# Nanobody variants against the archaeal protein Alba

Target, the archaeal DNA/RNA-binding protein Alba: MSAQPSSIYIGKKPLLNYVLAAMINFNSGVDTVILKARGNMIGKAVDVARMVIERMLNTVKIEDIKIDSEFIEQEGGGKRRVSTIEITLKHELA

Starting nanobody, numbered sequentially along the chain: QVQLQESGGGLVQTGGSLRLSCKASGRNFIIYEMAWSRQAPGKQREFVASILPVDGNTYYSGSVKGRFTVSRDNAKETVYLQMNDLKPEDSAVYYCAAKIPDLGDLVPGGKTYWGRGTQVTVSS

Here is the predicted structure of the unmutated complex.
């Protein structure tokens, strides 16, 4: 997995599980982790990024932030647009 | 990979205290749940205490709760077990462990690394 980024989709699991998952990925030699979230999980994704950077003693930085939208299905067959975020974290030290 | 070295065991009288240390060497101590287990002769290894890597929450077996305290010093890459009010049934080889948990699809499967153990003997 040395060249391929890992993606973590932020959902209902405890905040700290996502933080630990990102840190474990960096420890395994992955240099890039992408945090993905939508709607009301976007704030949680930001919290995860901040904590990973703090816990990794600033050896991890935010390389990119992409903000977009997507449609999700609603009851009754309609669709609703929700905001999305992708936060790319890069480990600068070996 | 992480290597673990326990120390601090020995002979102590009932009611006494000991402090065990486990020094980790290798990569990234901060990601591991650190744990203590023990094994008496003829018995299976049993959980004693653990401390989580990020929030530092601690967990204890019922047999040691209130008497033992686990702690960690991330700067020294060391986990400790303070054992008070020791009883003969606490006599065992105590093992330090470093665990990467099974976080389901986030981190599938877990991994546990074990130390060589340190003997604690509690006399009557």
């Amino acid at each position: 997995m040395s060249a391929q980024p890992s993606s973590i989709y932020i959902g209902k699991k405890p905040l700290l599980n996502y933080v630990l998952a990102a840190m474990i990925n960096f420890n395994s030699g992955v240099d890039t982790v992408i945090l993905k979230a939508r709607g009301n999980m976007i704030g949680k994704a930001v919290d995860v990024a901040r904590m990973v950077i703090e816990r990794m003693l600033n050896t991890v930085k935010i390389e990119d932030i992409k903000i977009d939208s997507e449609f999700i299905e609603q009851e009754g067959g309609g669709k609703r647009r929700v905001s999305t975020i992708e936060i790319t974290l890069k480990h600068e030290l070996a | 990979q992480v290597q673990l070295q326990e120390s601090g065991g020995g002979l102590v009288q009932t009611g006494g205290s000991l402090r065990l240390s486990c020094k980790a060497s290798g990569r990234n101590f901060i990601i591991y749940e650190m744990a203590w287990s023990r094994q008496a002769p003829g018995k299976q290894r049993e959980f004693v205490a653990s401390i989580l890597p990020v929030d530092g929450n601690t967990y204890y077996s019922g047999s040691v709760k209130g008497r033992f305290t686990v702690s960690r010093d991330n700067a020294k890459e060391t986990v400790y077990l303070q054992m008070n009010d020791l009883k003969p049934e606490d006599s065992a080889v105590y093992y330090c462990a470093a665990k990467i948990p099974d976080l389901g699809d986030l981190v599938p499967g877990g991994k546990t690394y074990w130390g060589r153990g340190t003997q604690v003997t509690v006399s009557s």

Nothing was measured at the bench; all structures and binding effects described here were computed predictions.

## Variant 1: N28→I

Binder N28, in CDR1, rested against target N27. Modeling suggested that, upon N28→I, the binder retained about the same affinity, and the starting design remained the parent sequence. I28 still leaned on target N27 and formed a backbone hydrogen bond to it. The asparagine's side-chain amide was apparently dispensable.

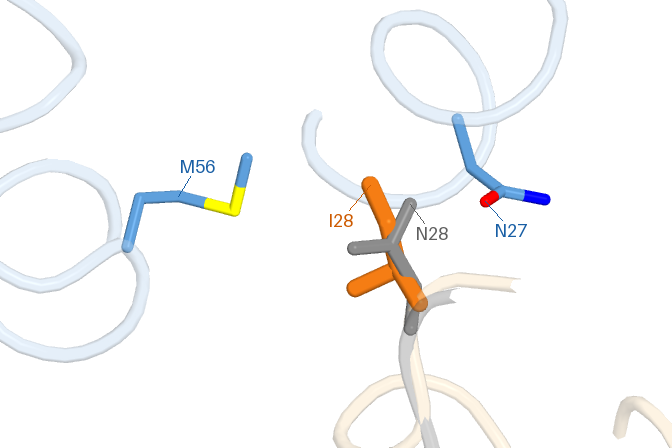
N28→I beside target N27 and M56, with the old side chain gray, the new one orange and target residues blue. Each close-up shows one of several predicted models, with close polar atoms joined by dashes; a bond that most other predictions lack is treated as absent in the text.

## Variant 2: Y32→N, L103→R, V107→T

In the binder's CDR3, L103 lay against target N17 and L20, and V107 against target A21 and I24. Y32, in CDR1, had no consistent contact. The predicted effect of the three edits on binding was unfavorable, and they were dropped. The model could not place this variant reliably. Bringing a charge and a hydroxyl to a largely nonpolar helix face may have been costly, but no single edit could be blamed.

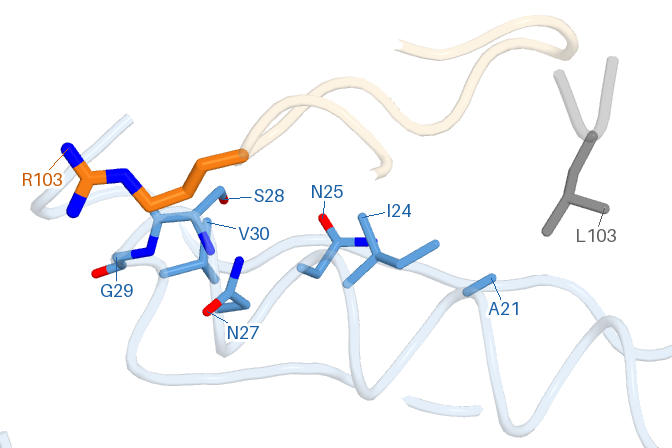
L103→R, overlaid on the parent pose, with target A21, I24, N25, N27 and S28.

## Variant 3: I31→D, V54→D, L103→Q

Binder I31, in CDR1, covered target M23, I24 and N27. Binder V54, in CDR2, met target L20 and R55, and binder L103 met target N17 and L20. The computed outcome was a loss of binding, so the parent sequence stood. No convincing complex emerged. All three loops had traded a hydrophobic contact residue for a polar or acidic one, which would be expensive to strip of water against the target's leucine, methionine and isoleucine.

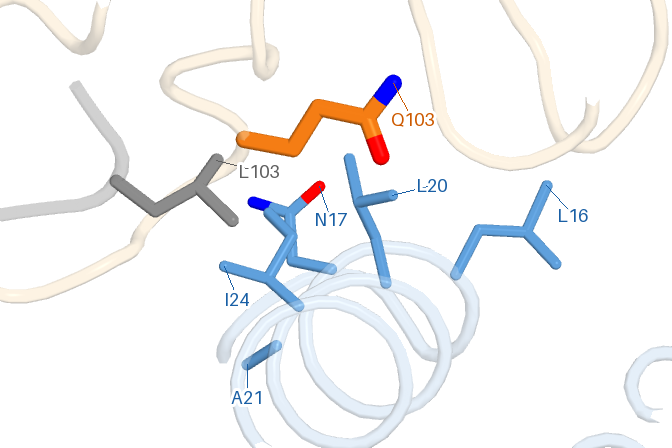
L103→Q, overlaid on the parent pose, with target L16, N17, L20, A21 and I24.

## Variant 4: V54→W, I100→W, V107→R

Binder V54 touched target L20 and R55, binder I100 in CDR3 grazed target I24, and binder V107 sat on target A21 and I24. With these edits, predicted affinity decreased relative to the parent sequence, which was kept. The binding mode became uncertain. Crowding by the tryptophans and an arginine on a nonpolar patch were both possible causes.

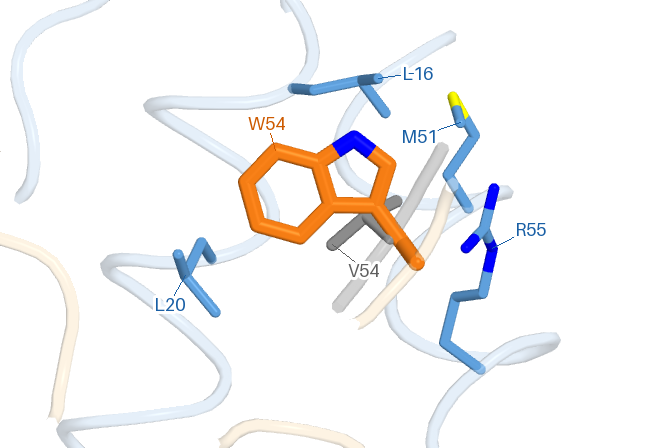
V54→W with target L16, L20, M51 and R55.

## Variant 5: R27→Q, L106→W, V107→I

Binder R27, in CDR1, only brushed target N27. In CDR3, L106 nestled among target K13, N17, Y18 and A21, while V107 touched target A21 and I24. Modeling suggested that the binder lost affinity upon these edits, and none was retained. There was no dependable placement to inspect. Tryptophan may have been too large for the leucine's niche, though that edit was not tried alone.

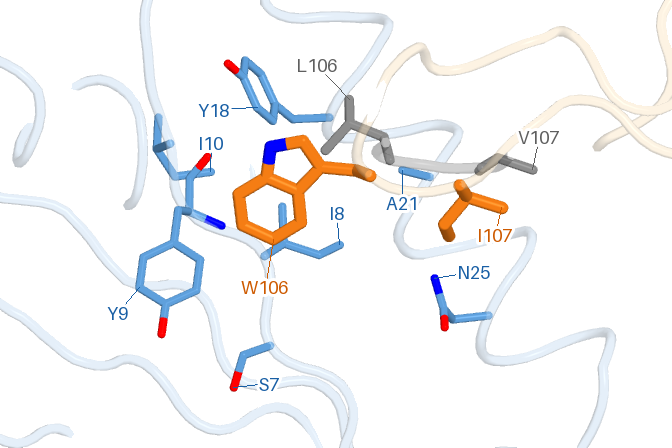
L106→W and V107→I, overlaid on the parent pose, with target I8, Y18, A21 and N25.

## Variant 6: V54→E

Binder V54 lay between target L20 and R55. The effect of V54→E on binding was predicted to be unfavorable, and valine stayed. The model no longer settled on a clear complex. Glutamate could in principle have paired with target R55, but a long, charged side chain probably fitted poorly beside target L20.

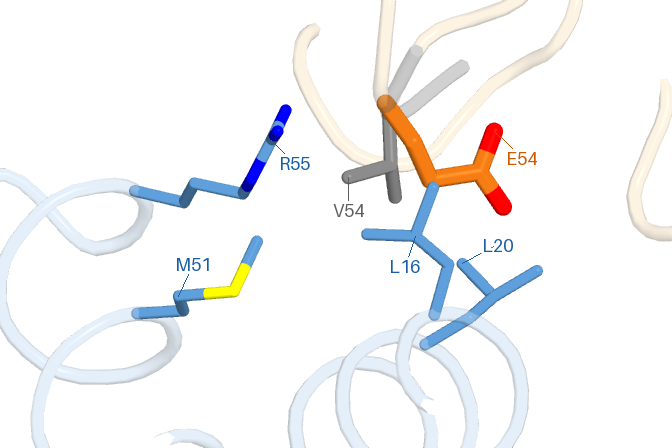
V54→E with target L16, L20, M51 and R55.

## Variant 7: R27→L, V107→W

Binder R27 made glancing contact with target N27, and binder V107 rested on target A21 and I24. The modeled outcome was a gain in binding, and this variant became the parent sequence. L27 had no lasting contact with the target. W107 lay against target I24 without the valine's contact to A21, and binder I31 now also reached target L20. The broad indole ring plausibly covered the exposed isoleucine well, although removing the arginine could also have contributed.

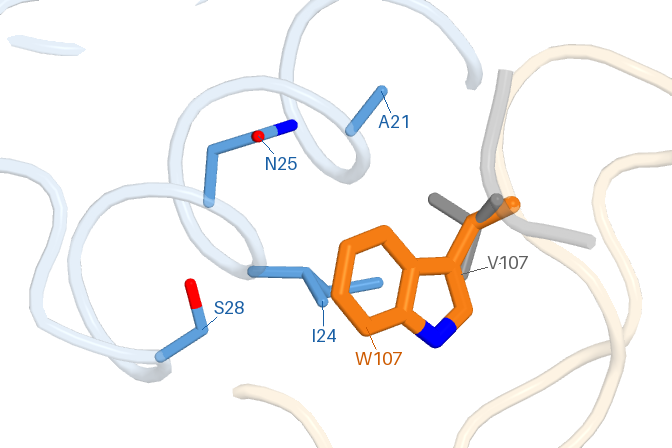
V107→W with target A21, I24, N25 and S28.

## Variant 8: N28→L, I100→Y, P108→F

In the new parent sequence, binder N28 touched and hydrogen-bonded to target N27, binder I100 lay on target I24, and binder P108 in CDR3 made no regular contact. Predicted affinity increased with these edits, and all three were carried forward.

Y100 kept the contact with target I24 and added hydrogen bonds to target N27 and S28. L28 only skimmed target M23, N27 and M56, and F108 made no stable contact. Elsewhere, binder Y32 gained a hydrogen bond to target N27, binder P101 reached target I24, and binder W107 reached target N25. In CDR2, V54 lost a backbone hydrogen bond to target R55, and D55 left target L16. Tyrosine seemed suited to a spot where a nonpolar surface met the polar end of the helix, but its share of the gain was not separated from the others.

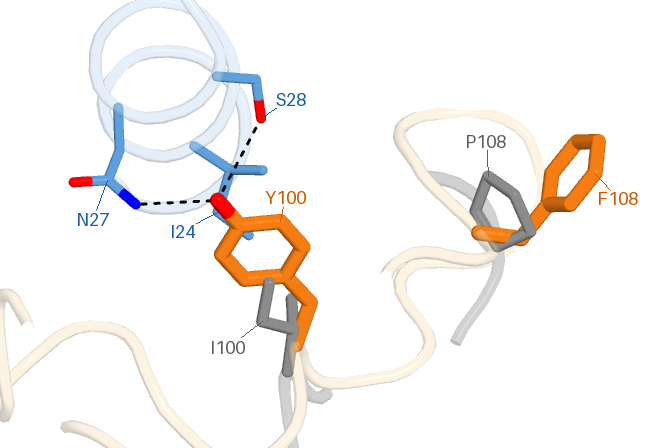
I100→Y and P108→F with target I24, N27 and S28.

## Variant 9: Y100→T

Binder Y100 lay on target I24 and hydrogen-bonded to target N27 and S28. Modeling suggested that, upon Y100→T, the binder lost much of its affinity, so tyrosine was kept. The variant could not be positioned with confidence. Threonine also has a hydroxyl, but was probably too short to cover the isoleucine and reach the polar residues beyond it.

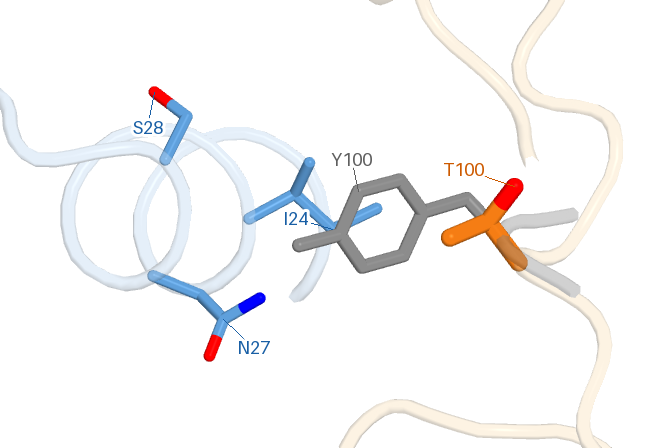
Y100→T with target I24, N27 and S28.

## Variant 10: Y100→L, L106→V, W107→V

All three edits fell in the binder's CDR3. Y100 engaged target I24, N27 and S28; L106 touched target K13, N17 and Y18; and W107 covered target I24, N25 and S28. The predicted effect on binding was strongly unfavorable, and the edits were discarded. No reliable arrangement was found. Each side chain had become smaller and the tyrosine hydroxyl was gone, so lost surface and lost hydrogen bonds probably added up.

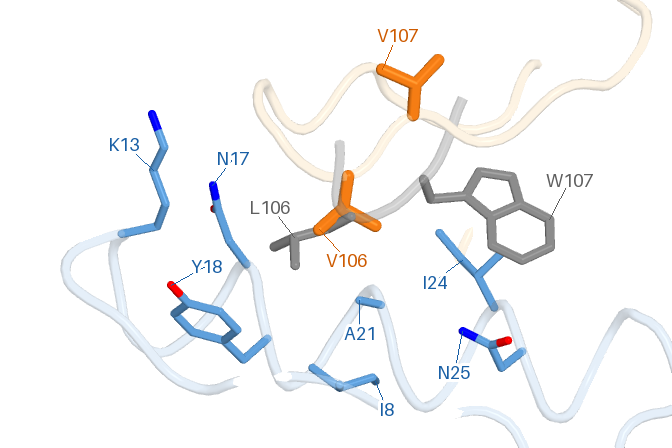
L106→V and W107→V with target K13, N17, Y18, A21, I24 and N25.

## Variant 11: I31→M, L103→F, L106→T

Binder I31 spanned target L20, M23, I24 and N27. Binder L103 sat on target L20 and A21, and binder L106 on target K13, N17 and Y18. The computed outcome was a large loss of binding, leaving the parent sequence unchanged. The geometry of the complex was unresolved. Methionine and phenylalanine preserved hydrophobicity but altered shape, while threonine was shorter and more polar than leucine; any of these could have spoiled the fit.

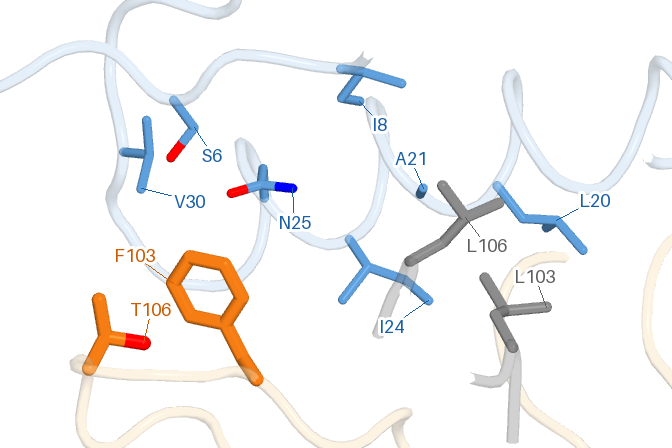
L103→F and L106→T, overlaid on the parent pose, with target I8, L20, A21, I24 and N25.

## Variant 12: I31→S, Y100→W, P101→I

Binder I31, Y100 and P101 converged on target I24. I31 also touched target L20, M23 and N27, and Y100 hydrogen-bonded to target N27 and S28. Predicted affinity fell sharply relative to the parent sequence, and the variant was set aside. It had no well-defined binding mode. Serine offered little nonpolar surface, tryptophan lacked the tyrosine hydroxyl, and losing proline may have loosened CDR3; their effects could not be told apart.

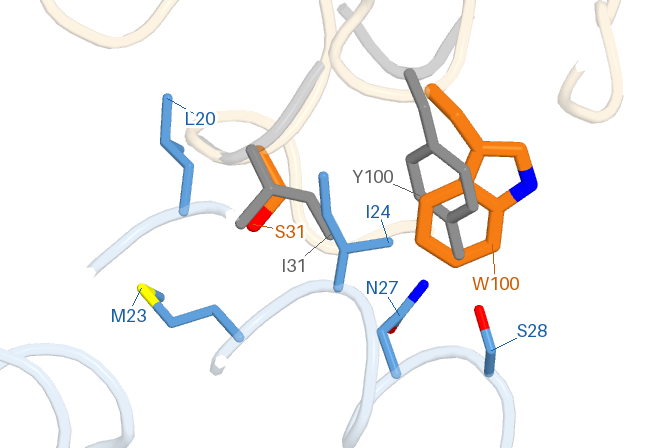
I31→S and Y100→W, overlaid on the parent pose, with target L20, M23, I24, N27 and S28.

## Variant 13: L28→V

Binder L28 lightly touched target M23, N27 and M56. Modeling suggested that the binder lost affinity upon L28→V, and leucine stayed. V28 retained only a faint contact with target N27. The shorter side chain apparently could not reach the two methionines, which hinted that even these light contacts were useful.

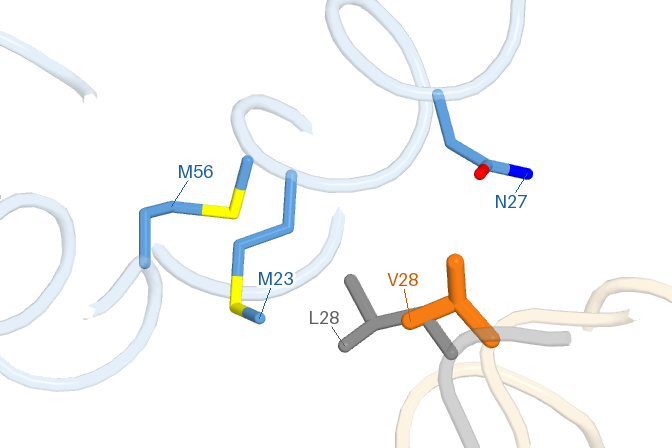
L28→V with target M23, N27 and M56.

## Variant 14: V54→G

By this point binder V54 rested on target L16 and L20. The predicted effect of V54→G on binding was favorable, and the variant became the parent sequence. G54 kept only a marginal contact with target L16, so the contacts did not explain the gain. Glycine may have relieved crowding or let CDR2 adopt an easier backbone conformation. Either would be compatible with the earlier predicted loss for glutamate here.

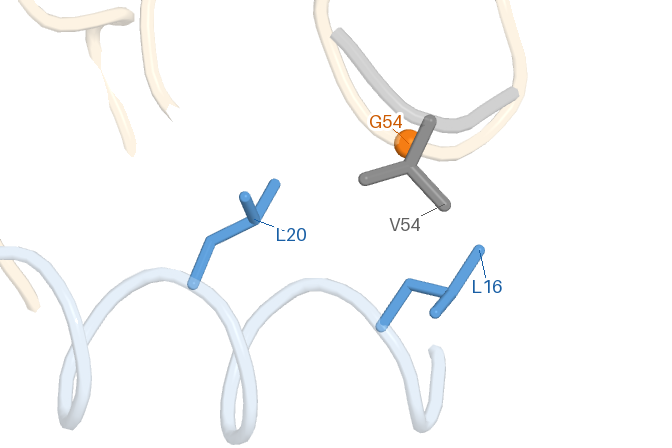
V54→G with target L16 and L20.

## Variant 15: P53→V

Binder P53, in CDR2, sat against target L20. The modeled outcome of P53→V was a loss of binding, and proline was retained. V53 made no persistent contact, although binder D55 now touched target L16. Since valine is similar in size and also nonpolar, the proline ring probably mattered by holding the loop against target L20.

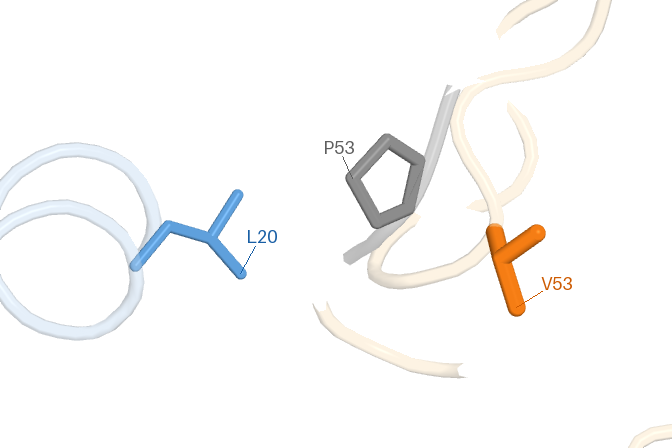
P53→V with target L20.

## Variant 16: I31→H, P53→I

Binder I31 and P53 shared target L20, with I31 extending to target M23, I24 and N27. With both edits, computed affinity dropped far below that of the parent sequence, which was kept. The model gave no trustworthy complex. A polar imidazole likely suited this hydrophobic patch poorly, and removing the proline may have compounded the damage.

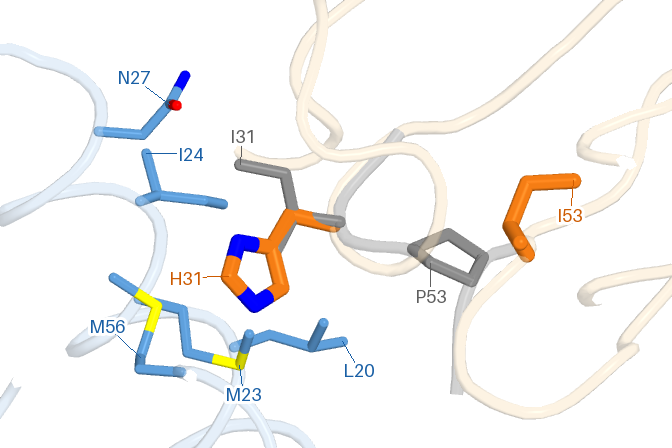
I31→H and P53→I, overlaid on the parent pose, with target L20, M23, I24, N27 and M56.

## Variant 17: L28→I

Binder L28 still skimmed target M23, N27 and M56. Modeling suggested that, upon L28→I, the binder lost affinity, so the edit was not adopted. I28 pressed on target N27 but missed both methionines. Like valine, isoleucine branches next to the backbone, and leucine's more distant branch seemed better placed to reach them. This also fitted isoleucine having been no better than asparagine in the starting design.

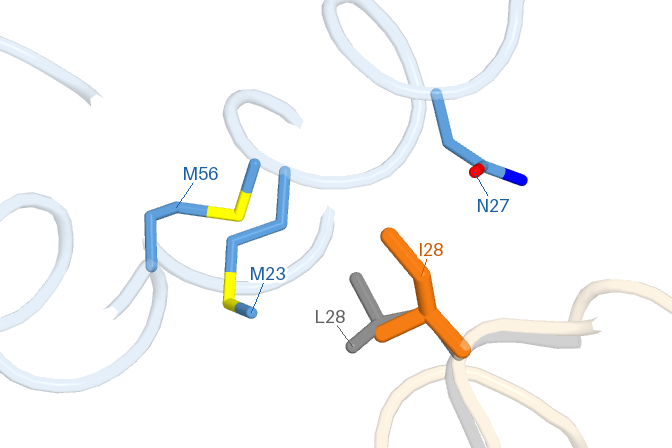
L28→I with target M23, N27 and M56.

## Variant 18: L106→V

Binder L106 occupied the niche formed by target K13, N17, Y18 and A21. The predicted effect of L106→V on binding was strongly unfavorable, and leucine was kept. V106 had no sustained contact. Binder W107 also lost target I24 and N25, while binder F108 moved onto target A21 and I24. Leucine's length and shape therefore appeared to anchor this stretch of CDR3, consistent with the predicted losses in the combined variants carrying tryptophan, valine or threonine here.

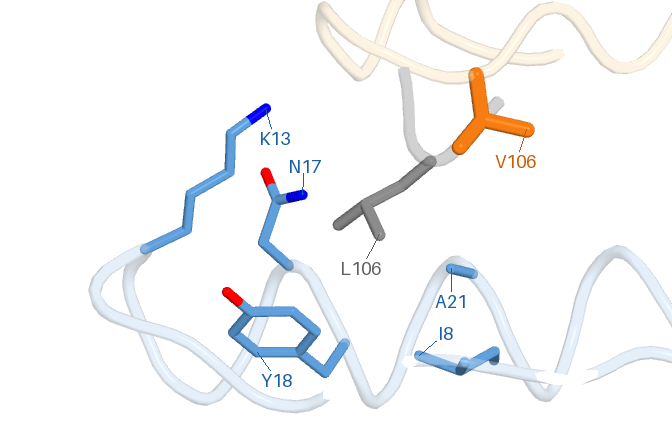
L106→V with target I8, K13, N17, Y18 and A21.

## Variant 19: Y32→L, P101→I, W107→E

Binder Y32 hydrogen-bonded to target N27, binder P101 touched target I24, and binder W107 lay across target I24 and N25. The computed outcome was a large loss of binding, and the parent sequence stood. No credible placement remained. The variant had given up a hydrogen-bonding hydroxyl and a loop constraint and put a charge beside target I24, any of which might have been responsible.

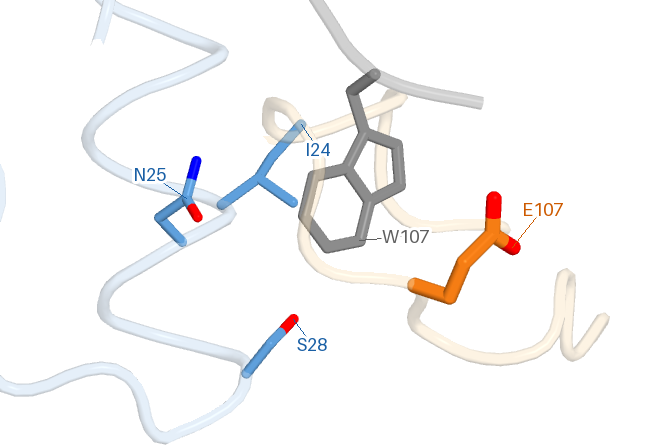
W107→E, overlaid on the parent pose, with target I24, N25 and S28.

## The best design and what Alba favored

The best design was variant 14, carrying R27→L, N28→L, V54→G, I100→Y, V107→W and P108→F. It was predicted to bind far better than the starting nanobody, although its modeled interface was only moderately certain.

Final sequence: QVQLQESGGGLVQTGGSLRLSCKASGLLFIIYEMAWSRQAPGKQREFVASILPGDGNTYYSGSVKGRFTVSRDNAKETVYLQMNDLKPEDSAVYYCAAKYPDLGDLWFGGKTYWGRGTQVTVSS

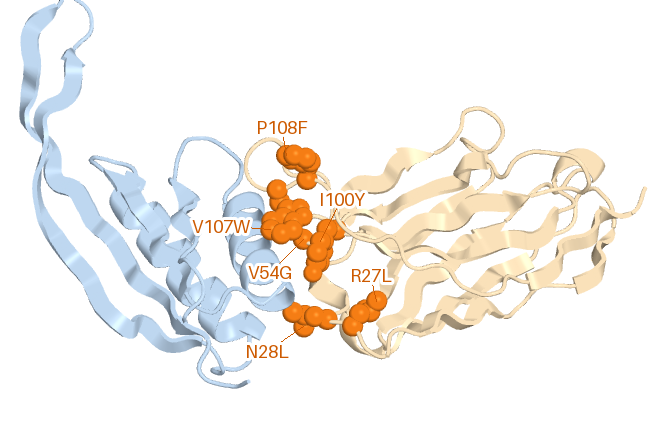
The whole final complex, with the target pale blue, the binder pale orange and the side chains that differ from the start as orange spheres.

The predictions favored a binder that covered the nonpolar helix face formed by target L20, A21, M23 and I24. Binder I30, I31, P53, P101, L103 and W107 supplied that cover, with aliphatic side chains, prolines and one broad aromatic ring. Polar contacts belonged at the ends: binder Y100 hydrogen-bonded to target N27 and S28, binder Y32 to target N27, and binder D105 formed a salt bridge with target K13.

Single edits gave the firmest guidance. On the binder, the models strongly preferred tyrosine to threonine at 100, and leucine to valine at 106, beside target K13, N17, Y18 and A21. They also preferred leucine to valine or isoleucine at 28, proline to valine at 53, and glycine to valine at 54. Support for W107 came only from combined edits, and L27 and F108 had no evident role at the interface.

The predictions argued against shortening binder Y100 or L106 and against glutamate at binder position 54. Less directly, since those edits came in groups, they also disfavored polar or charged side chains at binder positions 31, 103 and 107, which faced the target's hydrophobic stripe.